# Mutations in an antibody Fv designed against ThiS

The target is the bacterial sulfur carrier protein ThiS.

Target sequence: MTTVPITLNGDPAEVDPGITLAALLERLGIEPRRVVVEHNRRVLRAGDYEGAVLDAGDEVEIVQLVGGG

Starting Fv, with heavy chain (HC) and light chain (LC) each numbered sequentially: VH: EVQLVQSGAEVKKPGASVKVSCKASGYNIKFYKMYWVRQAPGQGLEWIGEINLLLGTINFNEKFKSRATLTVDTSTSTAYLELSSLRSEDTAVYYCARDDRGPYWGQGTLVTVSS VL: DIQMTQSPSSLSASVGDRVTITCKASQNVYTWLAWFQQKPGKAPKGLIRSASTLQSGVPSRFSGSGSGTDFTLTISSLQPEDFATYYCQQYLSSPLTFGQGTKVEIK

The two are predicted to dock like this:
Amino acid sequence: MTTVPITLNGDPAEVDPGITLAALLERLGIEPRRVVVEHNRRVLRAGDYEGAVLDAGDEVEIVQLVGGG
Amino acid sequence: EVQLVQSGAEVKKPGASVKVSCKASGYNIKFYKMYWVRQAPGQGLEWIGEINLLLGTINFNEKFKSRATLTVDTSTSTAYLELSSLRSEDTAVYYCARDDRGPYWGQGTLVTVSS
Amino acid sequence: DIQMTQSPSSLSASVGDRVTITCKASQNVYTWLAWFQQKPGKAPKGLIRSASTLQSGVPSRFSGSGSGTDFTLTISSLQPEDFATYYCQQYLSSPLTFGQGTKVEIK
Repeated sequence: MTTVPITLNGDPAEVDPGITLAALLERLGIEPRRVVVEHNRRVLRAGDYEGAVLDAGDEVEIVQLVGGG
Repeated sequence: EVQLVQSGAEVKKPGASVKVSCKASGYNIKFYKMYWVRQAPGQGLEWIGEINLLLGTINFNEKFKSRATLTVDTSTSTAYLELSSLRSEDTAVYYCARDDRGPYWGQGTLVTVSS
Repeated sequence: DIQMTQSPSSLSASVGDRVTITCKASQNVYTWLAWFQQKPGKAPKGLIRSASTLQSGVPSRFSGSGSGTDFTLTISSLQPEDFATYYCQQYLSSPLTFGQGTKVEIK
């Protein structure tokens, strides 16, 4: 099985075929309710992440809701 | 192949600082959180803190917050832990780890603090 | 802070035995629980994430179960290479915390 190329926060990334946004966030250790995700410029909410399957060429932007350095 | 390679052992006096490096290869250091853990001789694992370049966040165990600094140099793919005001109880092996709960840990850096 | 308590602190078992290690969280961590293996002189190695998901390359004799506050790591048929100390870790909230460890010795 080969990986699927996406853009993640402006950088090239490779993900498993068929991965959902929910699974990606879990793999990255990101609490879903603490972020906003844009998938191909559409803003998604935490309840939408399980149904959002990533495809080759997708653009994903993950932004933390509460800033802190 | 994913690897995390840490800097060598250090001997420090109380009150000094230490900076441990962790060079990542085989993946983009920007995508995964990097966390730091220490293990005193004969003791368990203690989480120090994490840095997440993807979200632009740094979180610390409150115990270390006033003395610890986490940075990443993306041009060299190297993460750093700096711990200041060292005491003898800071003697431990310090590990970096990629925060995917997997096998990708640095080999450990022994820091010995003694007078 | 979420305290993680492992049981037992140590055990001895024979090759081929079924080994069970438990981990109790001081508050609900849902399934945000990992298991690590550490051999003497080596860094820890992740075995299981999300309470029950086996990490890549980990032998199928390892399994995890549980949710909420009570979790179990099982080795279905202990092998000589499984001599190690095992740690659970919650990763729901900062600070991330580990159990005190369970040392597994092979008779």

All structures and outcomes are computed, with each effect resting on a model's assessment of the predicted interface rather than on measurement.

## The heavy-chain loops

The first trial introduces HC Phe31Trp/Leu55Lys/Ile58Asn. In the starting parent, HC Phe31 rests on target Leu8, Asp11, Pro12 and Ala13, HC Leu55 covers target Ile30, Val35, Ile62 and Gln64, and HC Ile58 makes no lasting contact. The variant is a much poorer predicted binder and cannot be placed reliably on the target. A lysine on a largely hydrophobic patch may be costly, although no mutation is isolated.

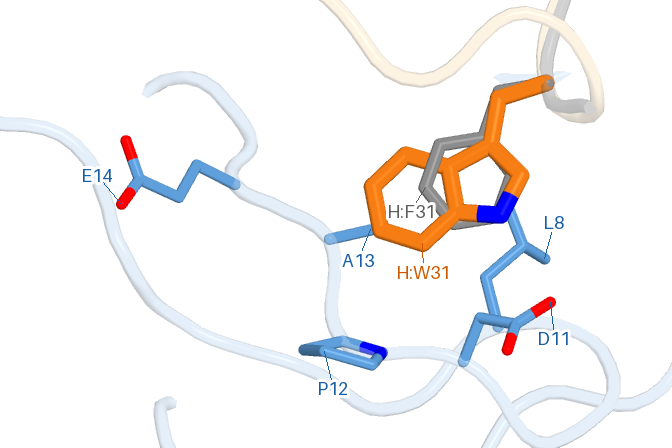
HC Phe31Trp overlaid on the parent's pose near target Leu8 and Asp11 to Glu14, with the old side chain gray, the new one orange and target residues blue. In every panel, a dashed line is a polar contact in that particular model; some don't hold up in repeat predictions, and the text doesn't count them.

HC Asn52Ile replaces a residue that only grazes target Ile30. The modelled interface improves, and this variant becomes the parent. The isoleucine has no stable target contact, but HC Thr57 now reaches target Gln64 and LC Trp32 reaches target Glu26, while HC Tyr32 leaves target Leu28. The benefit seems indirect, perhaps arising from the shape of CDR-H2.

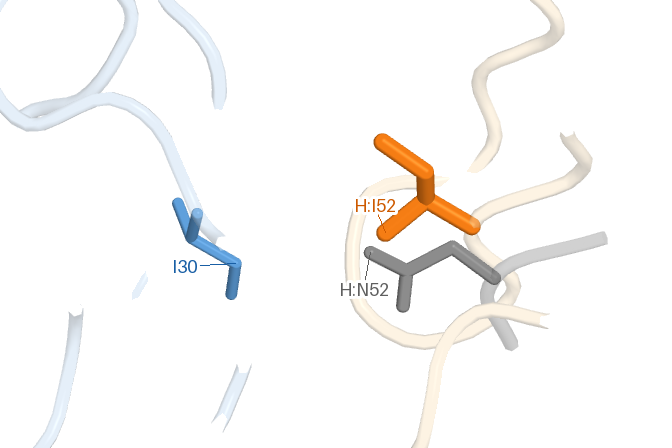
HC Asn52Ile beside target Ile30.

HC Asp99Ala/Arg101Tyr/Pro103Lys alters CDR-H3. HC Asp99 brushes target Arg27 and Leu28, HC Arg101 forms a salt bridge with target Glu26 and hydrogen bonds to the backbone there and at Arg27, and HC Pro103 has no steady contact. The combination is predicted to be beneficial and is carried forward. HC Tyr101 lies against target Glu26 and Arg27, HC Tyr32 meets target Arg27 and Leu28, and HC Lys33 gains a backbone hydrogen bond to target Leu28. A closer fit to this helix may outweigh the lost salt bridge, but the credit cannot be divided.

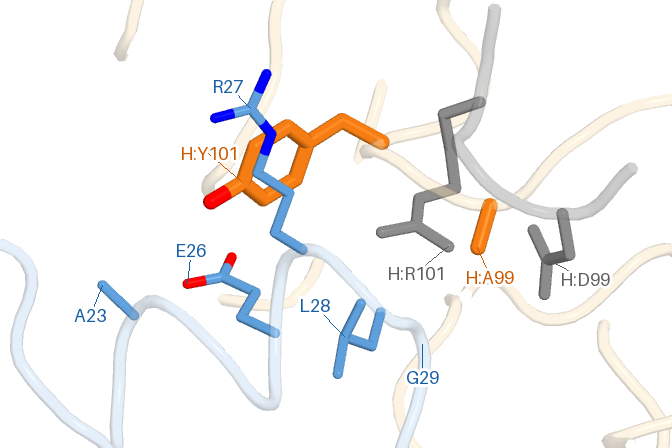
HC Arg101Tyr and Asp99Ala with target Ala23 and Glu26 to Gly29.

HC Phe31Ile removes the ring spanning target Leu8 and Asp11 to Ala13. This is predicted to diminish binding. The isoleucine retains only target Leu8, and HC Lys33 loses its new backbone bond, suggesting that a branched side chain cannot cover the surface as the ring does.

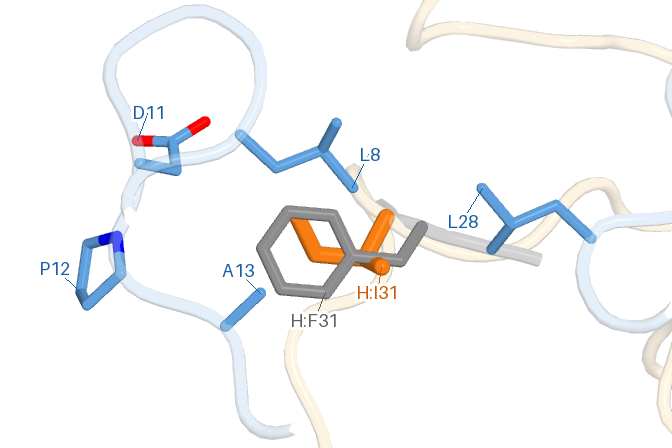
HC Phe31Ile with target Leu8, Asp11, Pro12, Ala13 and Leu28.

## CDR-L3 and CDR-H1

LC Tyr91Arg changes a residue that both lies against target Glu26 and hydrogen bonds to it. The modelled interface deteriorates sharply. Instead of pairing with that glutamate, the arginine merely skims target Glu31, and HC Asp100 loses its salt bridge and backbone bond to target Arg27. Complementary charge apparently cannot replace the placement of the tyrosine.

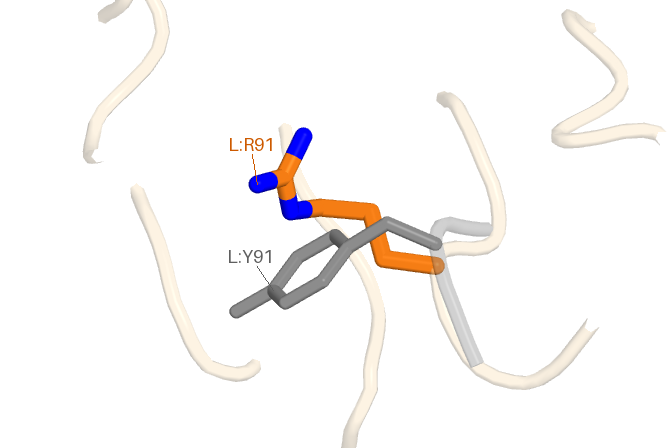
LC Tyr91Arg, with the parent overlaid on the new pose and no target residue near enough to be drawn.

LC Ser93Pro gives up a hydrogen bond to target Glu31. The variant is a better predicted binder and takes over as the parent. The proline sits against target Glu31, and neighbouring LC Leu92 now contacts target Glu26, Gly29 and Ile30, though LC Trp32 leaves Ile30. Proline restricts the backbone and may hold the loop in a shape that presents the leucine.

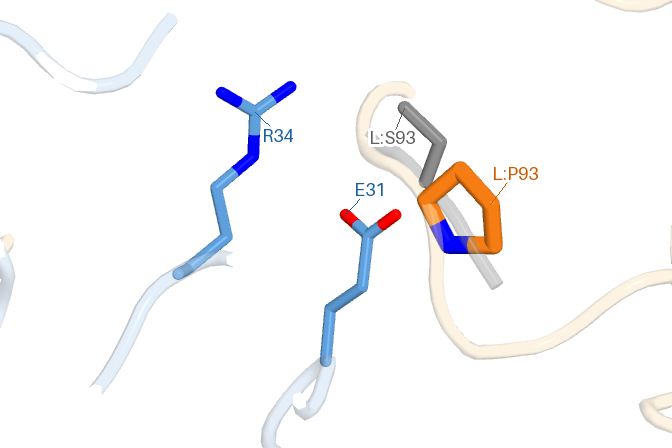
LC Ser93Pro near target Glu31 and Arg34.

HC Phe31Tyr adds a hydroxyl to the ring over target Leu8 and Asp11 to Ala13. The mutation is predicted to be deleterious. The tyrosine hydrogen bonds to target Asp11 but leaves Pro12 and Ala13, and HC Leu54 loses its backbone bond to target Asn9. Satisfying the hydroxyl probably draws the ring out of position.

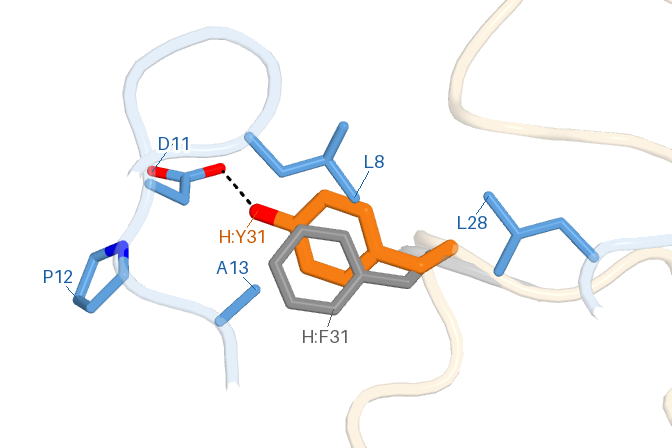
HC Phe31Tyr with target Leu8, Asp11, Pro12, Ala13 and Leu28.

LC Leu92Phe enlarges the side chain on target Glu26, Gly29 and Ile30. It is predicted to be neutral, so the parent stays. The ring extends to target Glu31 and Pro32, but LC Pro93 leaves Glu31, and HC Leu54 and Leu55 lose their contacts with target Asn9's hydrogen-bonding group and Val63, respectively. Gains and losses plausibly cancel.

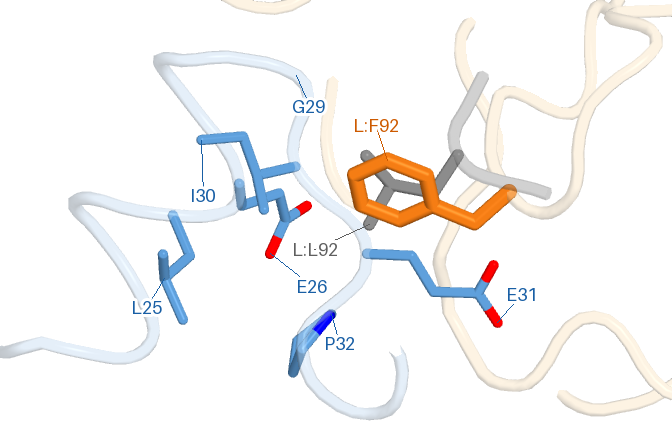
LC Leu92Phe with target Leu25, Glu26 and Gly29 to Pro32.

The next trial combines HC Tyr32Gly/Thr57Glu with LC Tyr91Ile, at positions contacting target Arg27 and Leu28, Gln64, and Glu26, respectively. Predicted binding falls steeply. HC Glu57 gains a salt bridge to target Arg34 and a hydrogen bond to Gln64, but HC Gly32 hardly reaches the target and LC Ile91 disengages. The new polar contacts seem unable to compensate for the missing tyrosines.

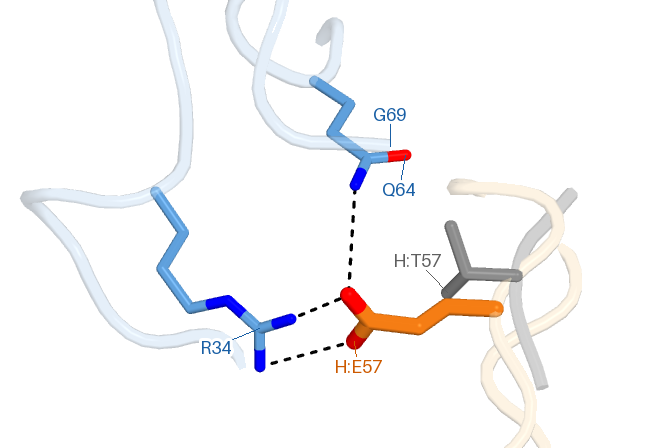
HC Thr57Glu with target Arg34, Gln64 and Gly69.

LC Pro93Asp puts an acid where the proline meets target Glu31. This is predicted to be strongly deleterious. The aspartate contacts target Arg33 instead, while HC Phe31 leaves target Pro12 and HC Leu55 leaves target Val35 and Val63. Repulsion from the glutamate and a looser loop may both shift the pose.

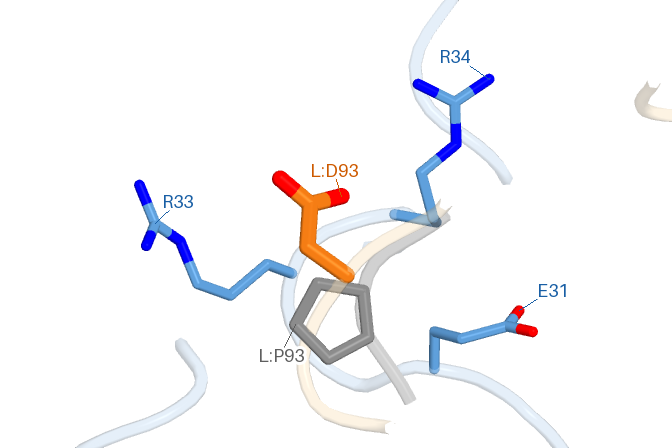
LC Pro93Asp, with the parent overlaid on the new pose, near target Glu31, Arg33 and Arg34.

## The helix face and the strand patch

HC Tyr32Asp/Leu55Val/Tyr101Arg replaces the tyrosines along target Glu26 to Leu28 and shortens the leucine on target Ile30, Val35 and Ile62 to Gln64. The result is a far poorer predicted binder with no dependable pose. Reduced packing at both sites is a possible cause.

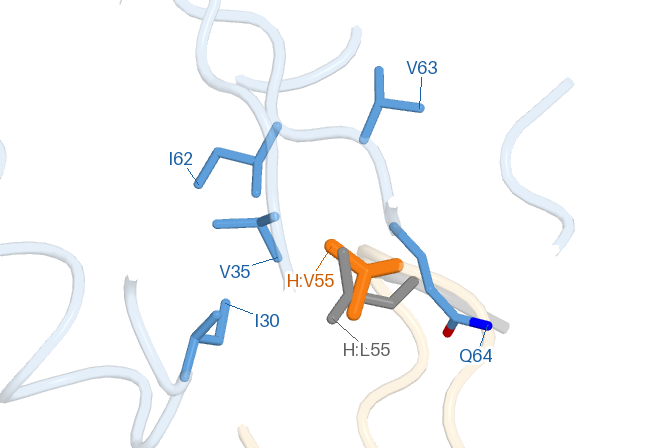
HC Leu55Val with target Ile30, Val35, Ile62, Val63 and Gln64.

HC Leu55Ile/Tyr101Trp and LC Pro93Leu are tested together, changing residues on that same patch, on target Glu26 and Arg27, and on target Glu31, respectively. The modelled interface deteriorates markedly. HC Trp101 adds a hydrogen bond to target Glu26, but HC Ile55 misses target Val63 and Gln64, and LC Leu92 loses its contacts. That last loss fits the proposed role of the proline, without isolating it.

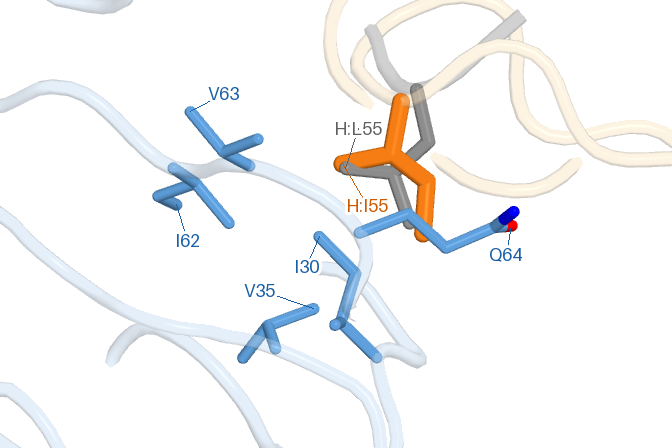
HC Leu55Ile with target Ile30, Val35, Ile62, Val63 and Gln64.

HC Ile52Leu/Tyr101Asn is paired with LC Leu92Met. In the parent, HC Ile52 grazes target Gly29, HC Tyr101 covers target Glu26 and Arg27, and LC Leu92 meets target Glu26, Gly29 and Ile30. The set is predicted to diminish binding. LC Met92 preserves the leucine's contacts, whereas HC Asn101 disengages and HC Leu52 reaches target Ile30, making the heavy-chain mutations the likelier causes.

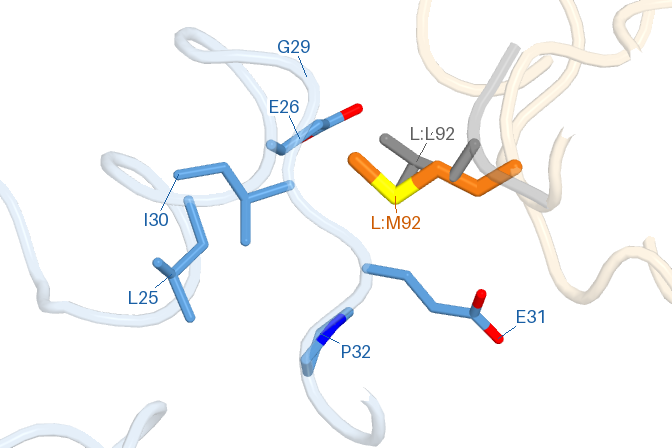
LC Leu92Met with target Leu25, Glu26 and Gly29 to Pro32.

HC Tyr32Glu with LC Tyr91Glu/Leu92Trp alters the residues around target Glu26 to Ile30. The combination is predicted to be highly deleterious, and the pose becomes uncertain. An acid facing target Glu26 could be repelled, though the lost rings and added bulk may also matter.

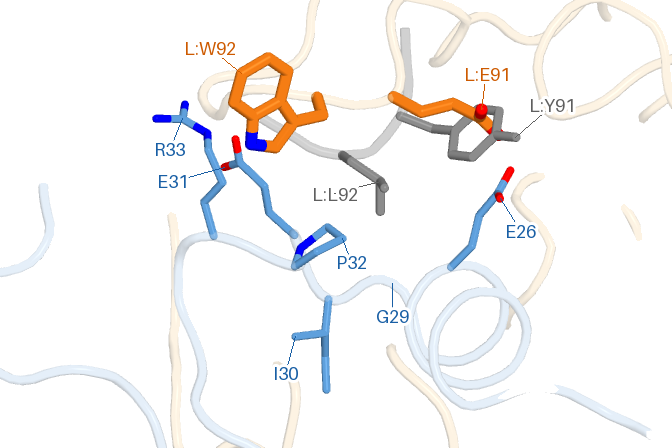
LC Leu92Trp and Tyr91Glu overlaid on the parent's pose near target Glu26 and Gly29 to Arg33.

## CDR-H2 and CDR-H3

HC Leu54Phe enlarges a residue that nestles against target Leu8, Asn9 and Ile62 and makes a backbone hydrogen bond to Asn9. The variant is a much poorer predicted binder, without a reliable pose. The site may be too tight for a ring.

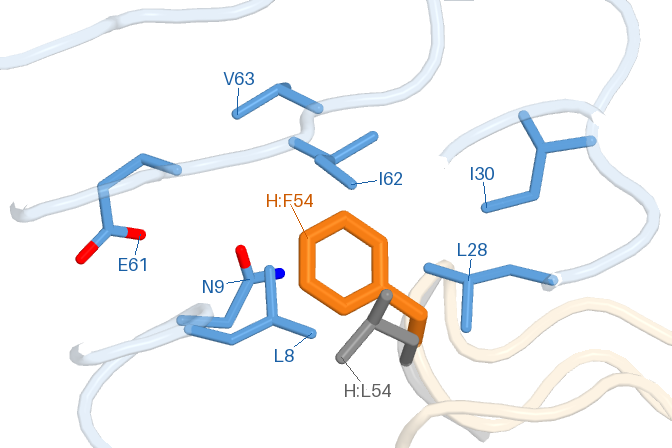
HC Leu54Phe overlaid on the parent's pose among target Leu8, Asn9, Leu28, Ile30 and Glu61 to Val63.

HC Asp100His replaces the residue holding target Arg27 through a salt bridge and a backbone hydrogen bond. This is predicted to diminish binding greatly. The histidine still touches the arginine but forms neither bond, and both HC Tyr101 and LC Leu92 leave target Glu26. The charge pair probably anchors the loop.

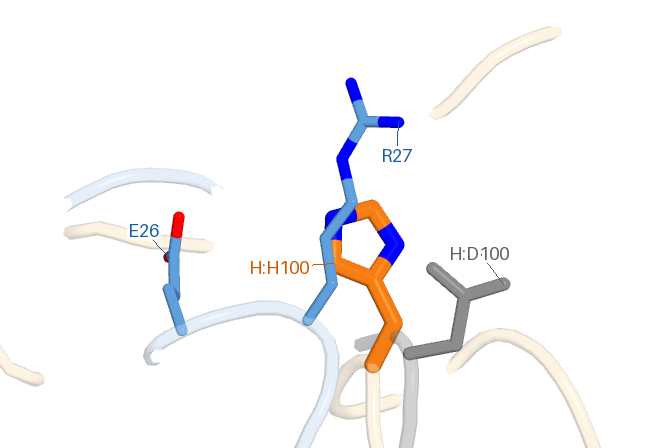
HC Asp100His with target Glu26 and Arg27.

HC Ala99Gly removes a methyl group from a residue in light contact with target Arg27 to Gly29. The modelled interface deteriorates severely. The glycine's own contacts are unchanged, but HC Asp100 loses its bonds to target Arg27 and HC Lys33 its backbone bond to target Leu28. Added flexibility may unsettle these neighbours.

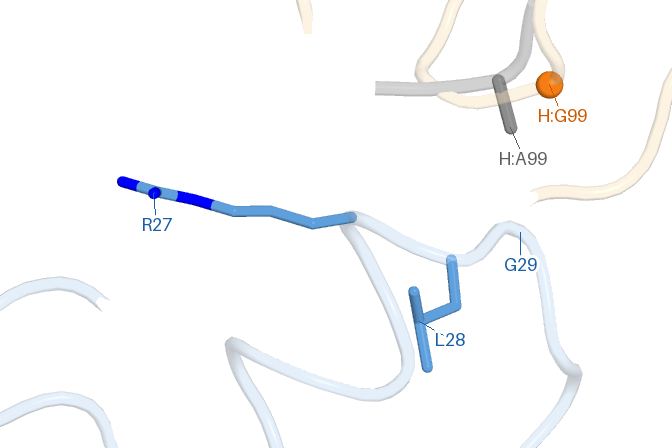
HC Ala99Gly with target Arg27, Leu28 and Gly29.

HC Ile52Met lengthens the side chain that skims target Gly29. The mutation is predicted to be strongly deleterious. The methionine reaches target Leu28 and Ile30, while HC Lys33 loses its packing on target Gly29 and HC Leu55 leaves target Val35 and Val63. Like leucine at this position, it may displace more useful contacts.

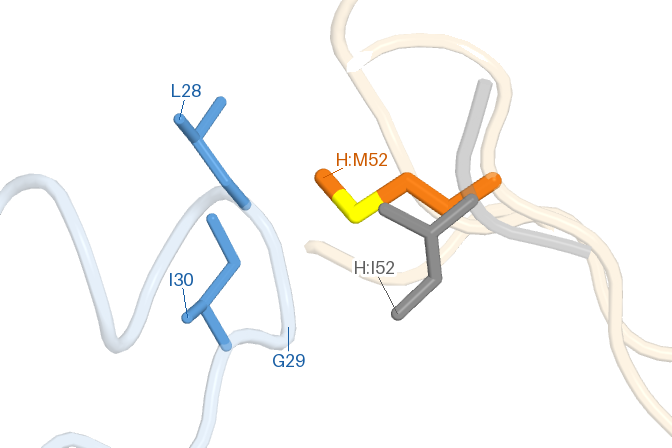
HC Ile52Met with target Leu28, Gly29 and Ile30.

## What ThiS wants from a binder

The best design carries HC Asn52Ile/Asp99Ala/Arg101Tyr/Pro103Lys and LC Ser93Pro. It is a far better predicted binder than the starting Fv, with a confidently modelled interface.

Final sequence: VH: EVQLVQSGAEVKKPGASVKVSCKASGYNIKFYKMYWVRQAPGQGLEWIGEIILLLGTINFNEKFKSRATLTVDTSTSTAYLELSSLRSEDTAVYYCARADYGKYWGQGTLVTVSS VL: DIQMTQSPSSLSASVGDRVTITCKASQNVYTWLAWFQQKPGKAPKGLIRSASTLQSGVPSRFSGSGSGTDFTLTISSLQPEDFATYYCQQYLPSPLTFGQGTKVEIK

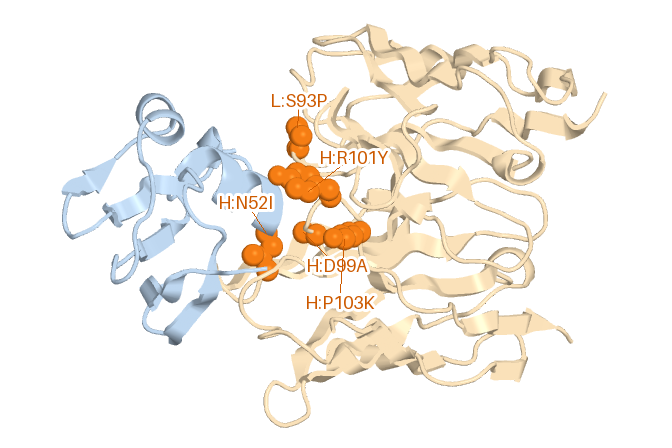
The final complex, with the target pale blue, the binder pale orange and side chains that differ from the start as orange spheres.

Along the target's Glu26 to Leu28 helix, the predictions favor an aspartate at HC 100 for Arg27 and a tyrosine at LC 91 for Glu26. Tyrosines at HC 32 and 101 also pack here, although these were changed only in combinations. On the target's strands, the favored residues are phenylalanine at HC 31, over Leu8 and Asp11 to Ala13, and leucines at HC 54 and 55, around Ile62, with the latter likewise never tested alone.

Supporting positions appear to need conformational restraint: isoleucine at HC 52, alanine rather than glycine at HC 99, and proline at LC 93, beside a leucine or phenylalanine at LC 92. The predictions disfavor extra bulk at HC 54, a longer chain at HC 52, charged residues at LC 91, an acid at LC 93, and new contacts gained by displacing the packing around them.